Nanobody replacements against a DUF6129 domain

The target is a DUF6129 domain-containing protein from Rhodocyclales: MIEAALLAKVMGQVSSRPQIADDELVRHLRATFPGVHFSVCSDDDMPPKLPAAAGNDYCRLYYVDSGDHCLKLTTDAAAATGLVVALCDQDEP

The starting nanobody, numbered sequentially along its chain: QVQLQESGGGLVQAGGSLRLSCKASGIILSNNLNTWYRQAPGKERELVALITTRDLTFTVDSVKGRFTISRDNVQNTVYLEMNNLKPEDTAVYYCNAYDGKRKLEYWGQGTQVTVSS

Modelled complex:
Amino acid sequence: MIEAALLAKVMGQVSSRPQIADDELVRHLRATFPGVHFSVCSDDDMPPKLPAAAGNDYCRLYYVDSGDHCLKLTTDAAAATGLVVALCDQDEP
Amino acid sequence: QVQLQESGGGLVQAGGSLRLSCKASGIILSNNLNTWYRQAPGKERELVALITTRDLTFTVDSVKGRFTISRDNVQNTVYLEMNNLKPEDTAVYYCNAYDGKRKLEYWGQGTQVTVSS
Repeated sequence: MIEAALLAKVMGQVSSRPQIADDELVRHLRATFPGVHFSVCSDDDMPPKLPAAAGNDYCRLYYVDSGDHCLKLTTDAAAATGLVVALCDQDEP
Repeated sequence: QVQLQESGGGLVQAGGSLRLSCKASGIILSNNLNTWYRQAPGKERELVALITTRDLTFTVDSVKGRFTISRDNVQNTVYLEMNNLKPEDTAVYYCNAYDGKRKLEYWGQGTQVTVSS
């Protein structure tokens, strides 16, 4: 279960650190929001036709369900156990 | 030259199984978003399942639990394993690869899946 208030807090953490390295951002988010799985990648790696759960100029957030086999994208906040933070590159397509 | 070649379609009875393959040449599938689409006659093409460059998967609700997408990076092939097939799964299935950094999209020619009752 990922609550909507968490989405806003995560986006705020990302937007306040626009030049942070990906691995440092992951460590920061995991420390700030314990118990939530985080992955960081480029927005270029995410499906353009799947709606993000939230977004701003700096990132889009996607729900993930870390089931017993693999990490799956989901659009269901109740099933979600984590977030992918897809960083928007400097060269917007 | 980039080519996506689907195979594994055919006629199957309801409740049966098929495994679709999409073999790529000219691109490395693991560097692309890989998506299976399907289109039934008279209907819009719809997303079925996808796998990202980071091995995240998504399947639409209508096939969740019945269809599984996977990728073999050594064979440069993406698969769609379809179980418990229903007549409403009848469609042409298309393999798609999307290079998000270059904004380039590649399509296969499609493979027919027909599920009889």

Every structure here is predicted, and every statement about binding is inferred from those structures, with nothing measured.

Step 1. What does D55G/L56G, in CDR2, do to the parent, meaning the best design so far?

Prediction: Computed binding goes down sharply, and no reliable complex emerges. The parent's Leu56 nestles against target Met46, Leu71, Leu73 and Val84, while Asp55 only grazes target Leu71. Glycines probably leave this hydrophobic patch uncovered and loosen the loop, so the parent stays.

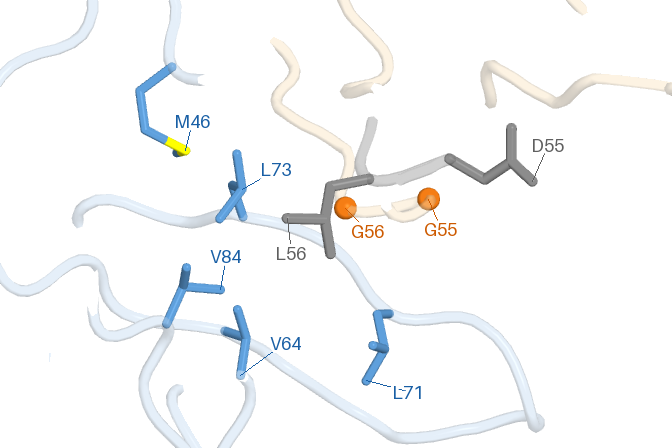
L56G/D55G near target Met46, Leu71, Leu73 and Val84, with old side chains in gray, new ones in orange and target residues in blue. Here and below, any dashes link polar atoms that lie close in one sampled model; the description keeps to bonds found in a majority of the models.

Step 2. How does L50M/R54Y/G100H/K103Y, spanning CDR2 and CDR3, fare?

Prediction: The predicted effect is strongly negative, with no trustworthy pose. In the parent, binder Leu50 rests on target Pro47, Arg54 hydrogen-bonds to the target's Val40 backbone and touches Cys41, and Lys103 forms a salt bridge with target Asp44, which Gly100 brushes. Removing two positive charges beside an acidic surface may hurt, but no replacement can be singled out.

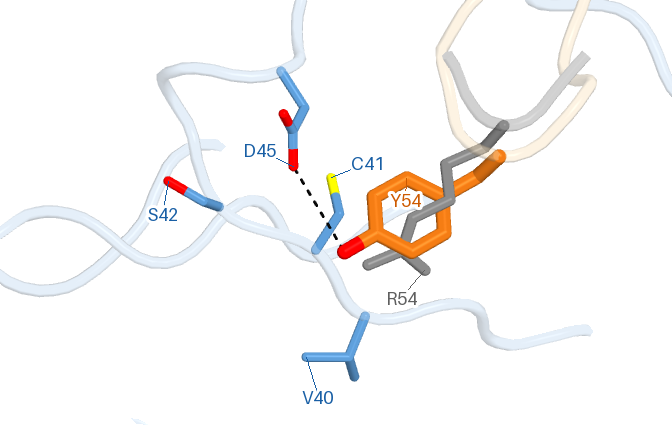
R54Y beside target Val40, Cys41, Ser42 and Asp45.

Step 3. What follows from R54W/L56D in CDR2?

Prediction: Predicted affinity decreases greatly, and the binder's placement becomes uncertain. Aspartate would bring a charge into the target's hydrophobic patch around Leu71 and Leu73, while tryptophan lacks the flexible reach that takes Arg54 to the target's Val40 backbone. Either could be responsible.

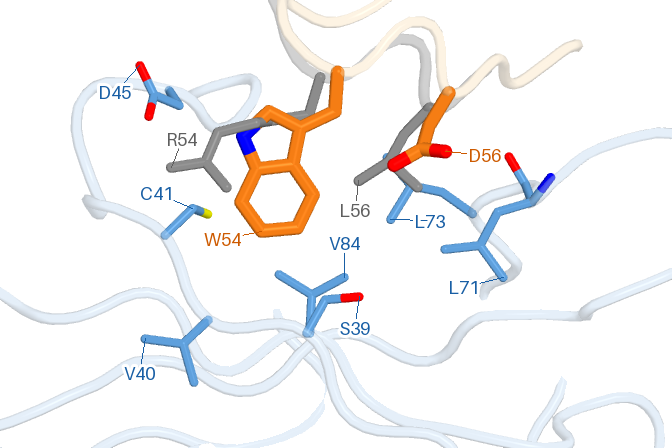
L56D/R54W laid onto the parent's pose, near target Val40, Cys41, Leu71 and Leu73.

Step 4. What happens with L50F alone, at the start of CDR2?

Prediction: Computed binding falls steeply, leaving no dependable pose. Binder Leu50 lies against target Pro47. Phenylalanine is also hydrophobic, so the inference is that its shape fits poorly among the parent's surrounding side chains.

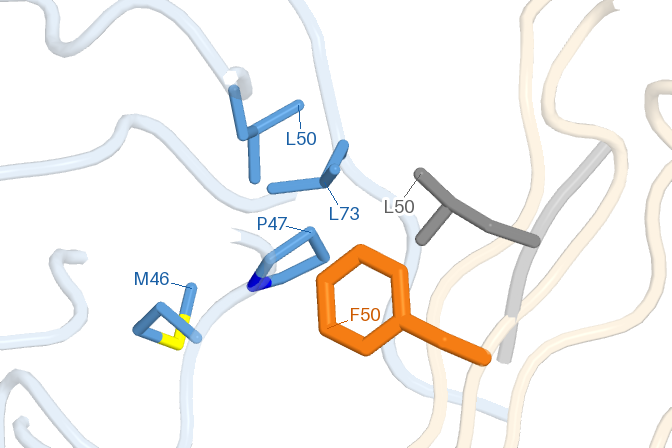
L50F with target Met46, Pro47, Leu50 and Leu73.

Step 5. How does the CDR3 pair Y98E/G100T compare with the parent?

Prediction: The predicted effect is negative and large. Thr100 gains a hydrogen bond to the target's Asp44 backbone and packs against Pro48. However, Glu98 hardly reaches that proline, where Tyr98 had rested, and binder Lys103 loses its salt bridge to Asp44. An added negative charge near target Asp44 and Asp45 may outweigh the new contacts.

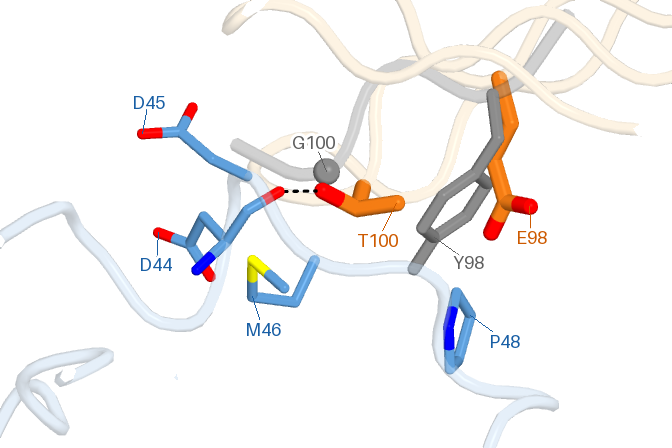
G100T/Y98E near target Asp44, Asp45, Met46 and Pro48.

Step 6. What comes of L33N/T52G/R54L/K101Y, spread over all three CDRs?

Prediction: Predicted affinity decreases sharply, and the complex cannot be placed reliably. The replacements remove Leu33 from target Pro47, Arg54 from the target's Val40 backbone and Lys101 from its salt bridge with target Asp44. Thr52, lightly touching target Asp45, Pro47 and Leu73, goes too. Lost positive charge may matter again, though the causes cannot be separated.

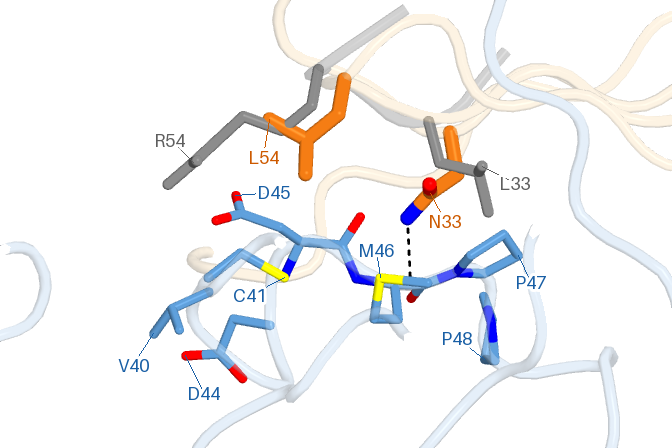
L33N/R54L with target Val40, Cys41, Asp45 and Pro47.

Step 7. What is the effect of T52V in CDR2?

Prediction: Computed binding goes far down, with no convincing pose. Thr52 only skims target Asp45, Pro47 and Leu73, so its contacts do not explain the loss. Valine has nearly the same shape, which suggests that the hydroxyl supports the loop or suits the nearby aspartate.

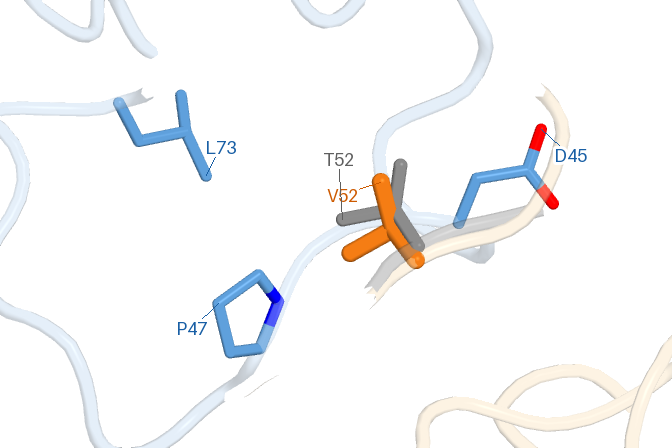
T52V beside target Asp45, Pro47 and Leu73.

Step 8. And G100D, in CDR3?

Prediction: A large negative effect is predicted, and the binding pose is unresolved. Gly100 just brushes target Asp44, so an aspartate here would bring like charges together. The loop may also need glycine's backbone freedom.

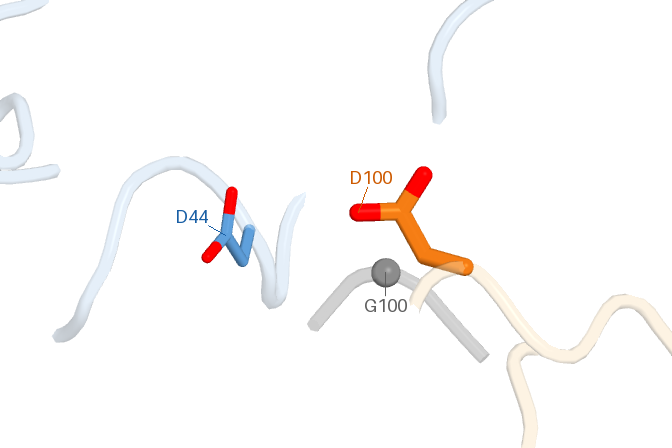
G100D next to target Asp44.

Step 9. What does L33F do in CDR1?

Prediction: Predicted affinity decreases markedly, without a credible complex. Leu33 sits against target Pro47, and a rigid, larger ring plausibly crowds that part of the target's loop. The starting design is still the parent.

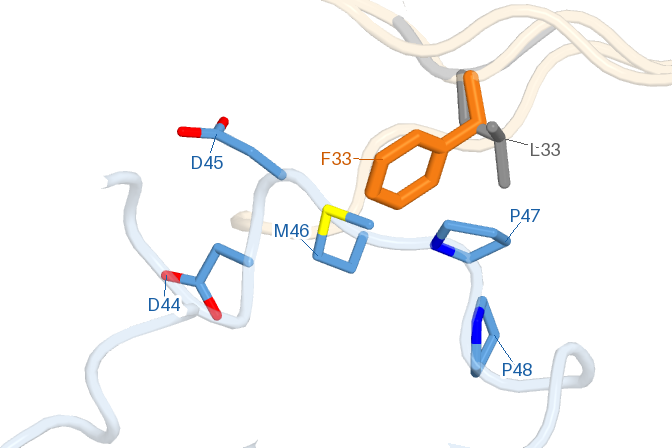
L33F near target Asp45, Met46, Pro47 and Pro48.

Step 10. How does L56F/Y98T, in CDR2 and CDR3, turn out?

Prediction: Computed binding goes down. Phe56 keeps leucine's contacts with target Met46, Leu71, Leu73 and Val84 and adds Ser39. Thr98 makes no lasting contact where Tyr98 met target Pro48, and binder Lys103 loses its salt bridge to target Asp44. The CDR3 losses may be the cause, but neither replacement is tested alone.

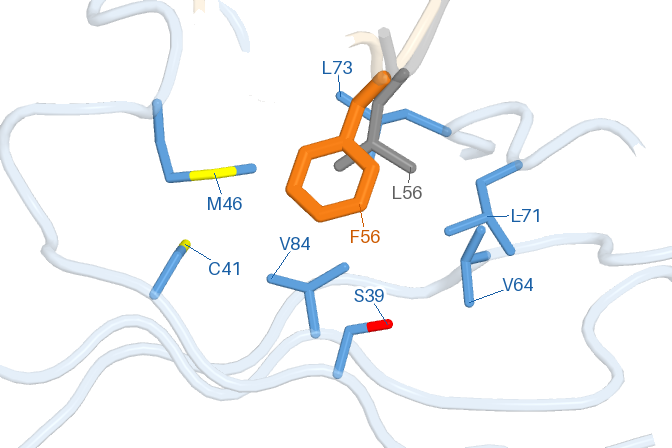
L56F among target Ser39, Met46, Leu71, Leu73 and Val84.

Step 11. What about the CDR2 neighbors L56I/T57L?

Prediction: Predicted affinity increases, and this design becomes the parent. Ile56 keeps target Leu71 and Leu73 but gives up Met46 and Val84. Thr57 was joined backbone to backbone with target Leu73, and Leu57 extends that hydrogen bonding to Leu71. Isoleucine favors an extended backbone, so the pair may line CDR2 up better along this stretch of the target.

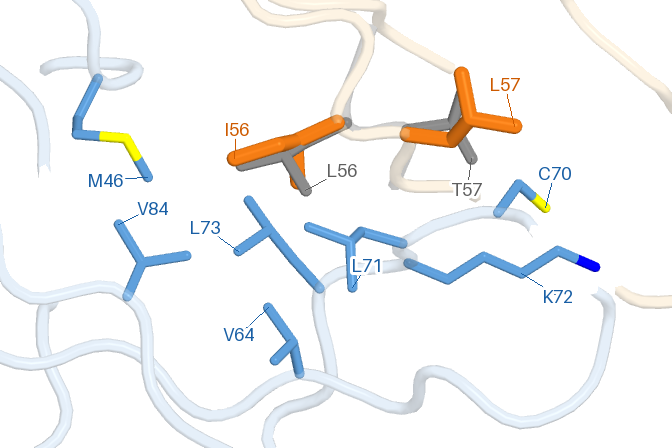
L56I/T57L along target Cys70, Leu71, Lys72 and Leu73.

Step 12. What does F58W, also in CDR2, do to this parent?

Prediction: The predicted effect is positive, and Trp58 is carried forward. Like phenylalanine, it lies against target Leu50 and Leu73, and the binder's own Leu50 now also meets target Leu50. The broader ring probably covers this hydrophobic surface more fully.

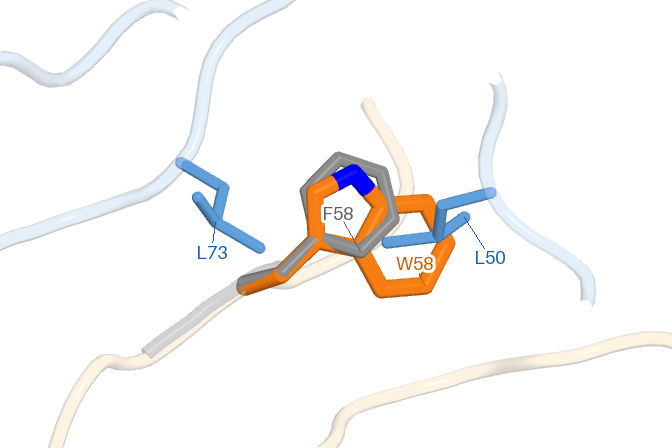
F58W against target Leu50 and Leu73.

Step 13. How does L33S/D99N, in CDR1 and CDR3, fare?

Prediction: Computed binding drops substantially, so neither replacement is kept. Ser33 scarcely reaches target Pro47, which Leu33 had covered, and binder position 99 has no stable target contact before or after. A gap beside the proline is a plausible cause, although Asp99 could have been supporting its own loop.

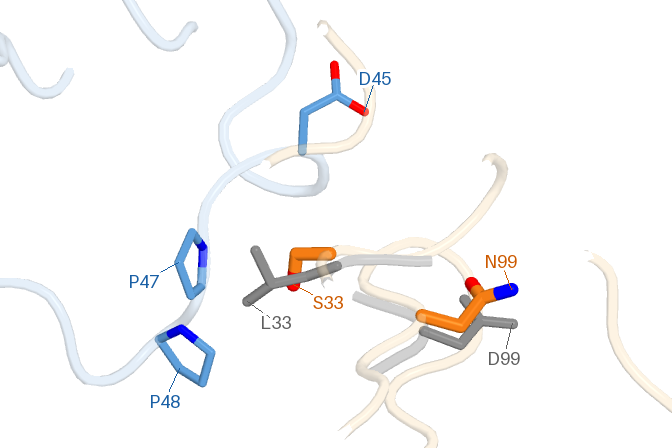
L33S/D99N, with target Asp45, Pro47 and Pro48.

Step 14. What results from Y98R in CDR3?

Prediction: Predicted affinity is essentially unchanged, and the parent keeps Tyr98. Arginine rests on target Pro48 as tyrosine does. A long side chain with a flat end seems sufficient here, and the added positive charge brings no evident benefit.

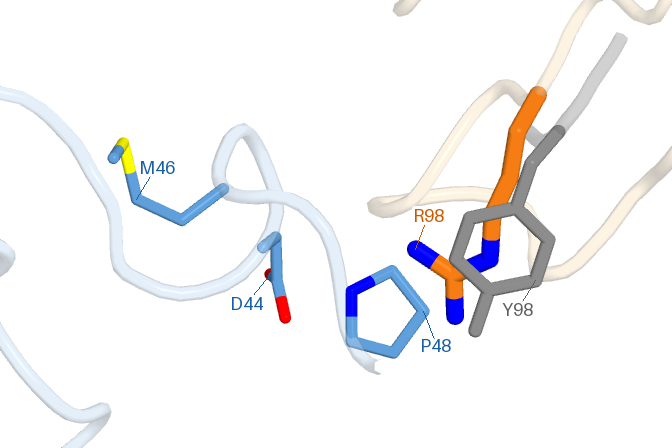
Y98R near target Asp44, Met46 and Pro48.

Step 15. What happens with N32F/L33S/T35S/L50W, across CDR1 and CDR2?

Prediction: Computed binding goes up, and all four replacements pass into the new parent. Where binder Leu50 touched target Pro47 and Leu50, Trp50 spreads over target Asp45, Met46, Pro47 and Pro48 and hydrogen-bonds to the Asp45 backbone. Ser33 trades packing on Pro47 for a hydrogen bond to Asp45. Binder positions 32 and 35 make no persistent target contact before or after.

The pose shifts as well. Framework Leu47 meets target Pro48, Thr52 packs against target Asp45, and the Thr53 backbone hydrogen-bonds to that aspartate. Tyr98 moves from target Pro48 to Asp44, and Lys103 loses its salt bridge. Given steps 4 and 13, the replacements may depend on one another, with smaller serines making room for a tryptophan that fills the gap and offers a hydrogen bond phenylalanine cannot. None is isolated, so the credit belongs to the set.

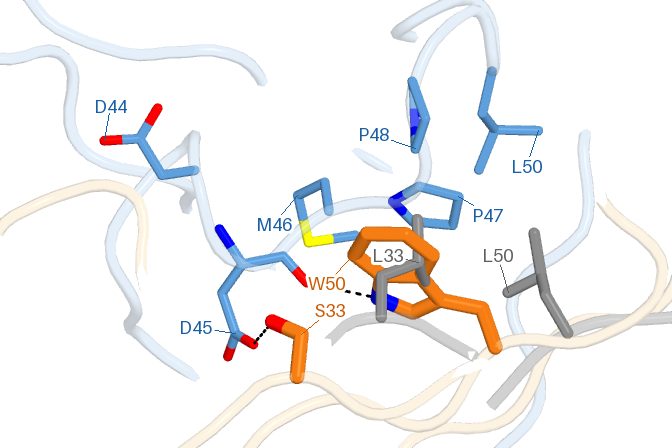
L50W/L33S beside target Asp45, Met46, Pro47 and Pro48.

Step 16. How does W50F/R54W/I56D/Y98K, in CDR2 and CDR3, compare?

Prediction: Predicted affinity decreases greatly, and no pose can be trusted. Phe50 cannot make tryptophan's hydrogen bond to the target's Asp45 backbone, and Asp56 puts a charge where Ile56 lay against target Leu71, Lys72 and Leu73. Arg54's bond to target Val40 and Tyr98's packing on target Asp44 are also at stake, so the cause is unassigned.

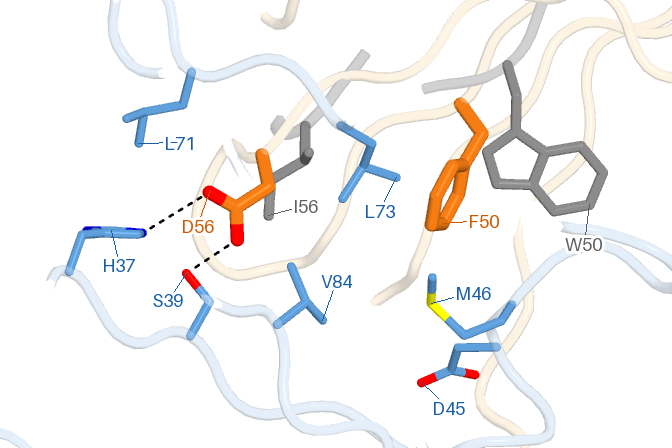
I56D/W50F with target Asp45, Met46, Leu71 and Leu73.

Step 17. What is the outcome of S33T/W50G/I56V/L57I, in CDR1 and CDR2?

Prediction: The predicted effect is heavily negative, with no settled placement. Glycine removes the entire ring that covers the target from Asp45 to Pro48, which is the likeliest cause. The milder replacements could also disturb Ser33's bond to target Asp45 or the fit of binder positions 56 and 57 along target Cys70 to Leu73.

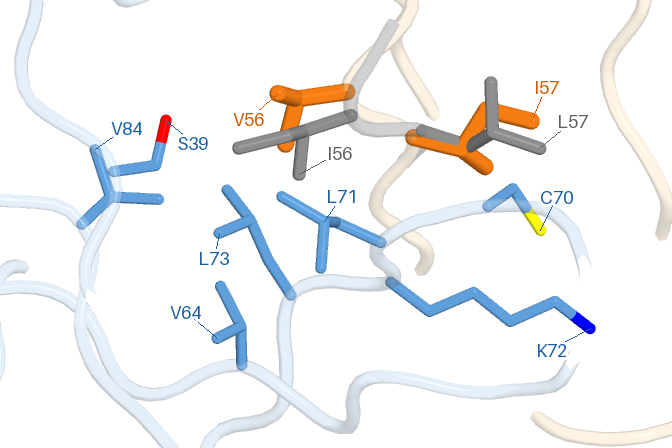
L57I/I56V near target Cys70, Leu71, Lys72 and Leu73.

Step 18. What does L57V do in CDR2?

Prediction: Computed binding stays about level, and the parent retains Leu57. Valine preserves the backbone hydrogen bonds to target Leu71 and Leu73, while its side chain touches Lys72 in place of Cys70. This position appears to work mainly through its backbone.

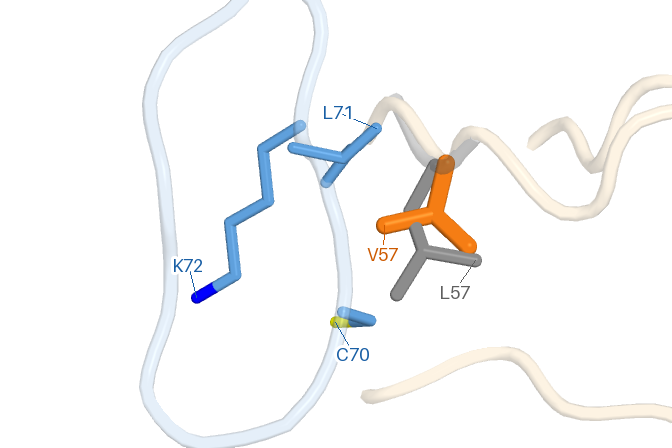
L57V beside target Cys70, Leu71 and Lys72.

The best design overall is the one from step 15, carrying N32F/L33S/T35S/L50W/L56I/T57L/F58W. Its modelled interface is confident, and its predicted affinity is far higher than that of the start.

Its sequence is: QVQLQESGGGLVQAGGSLRLSCKASGIILSNFSNSWYRQAPGKERELVAWITTRDILWTVDSVKGRFTISRDNVQNTVYLEMNNLKPEDTAVYYCNAYDGKRKLEYWGQGTQVTVSS

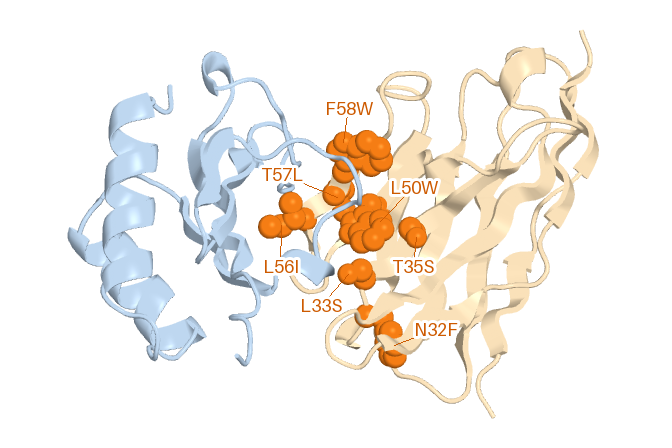
The final complex, with the target in pale blue, the binder in pale orange and side chains that differ from the start as orange spheres.

For this target, the predictions favor an interface carried mainly by CDR2. The target's stretch from Asp45 to Pro48 is best covered by binder Trp50 together with a small, polar Ser33, in the company of Phe32 and Ser35. Thr52 and Thr53 also engage target Asp45, and framework Leu47 meets Pro48. Along the target's Cys70 to Leu73, the favored arrangement is a hydrophobic Ile56, leucine or valine at 57 with its backbone paired to the target, and a broad Trp58 over target Pro47, Leu50 and Leu73. Arg54 is worth keeping for its bond to the target's Val40 backbone, though it is never replaced alone. Position 98 suits tyrosine, or arginine in the earlier pose.

The predictions disfavor added acidic residues in CDR3 near target Asp44, valine at binder position 52, and phenylalanine introduced alone at 33 or 50. Designs with glycine or aspartate at 56, or glycine at 50, also do poorly, although always alongside other replacements. Positions 33 and 50 are best chosen together, since Ser33 appears in both a large predicted loss and the best design.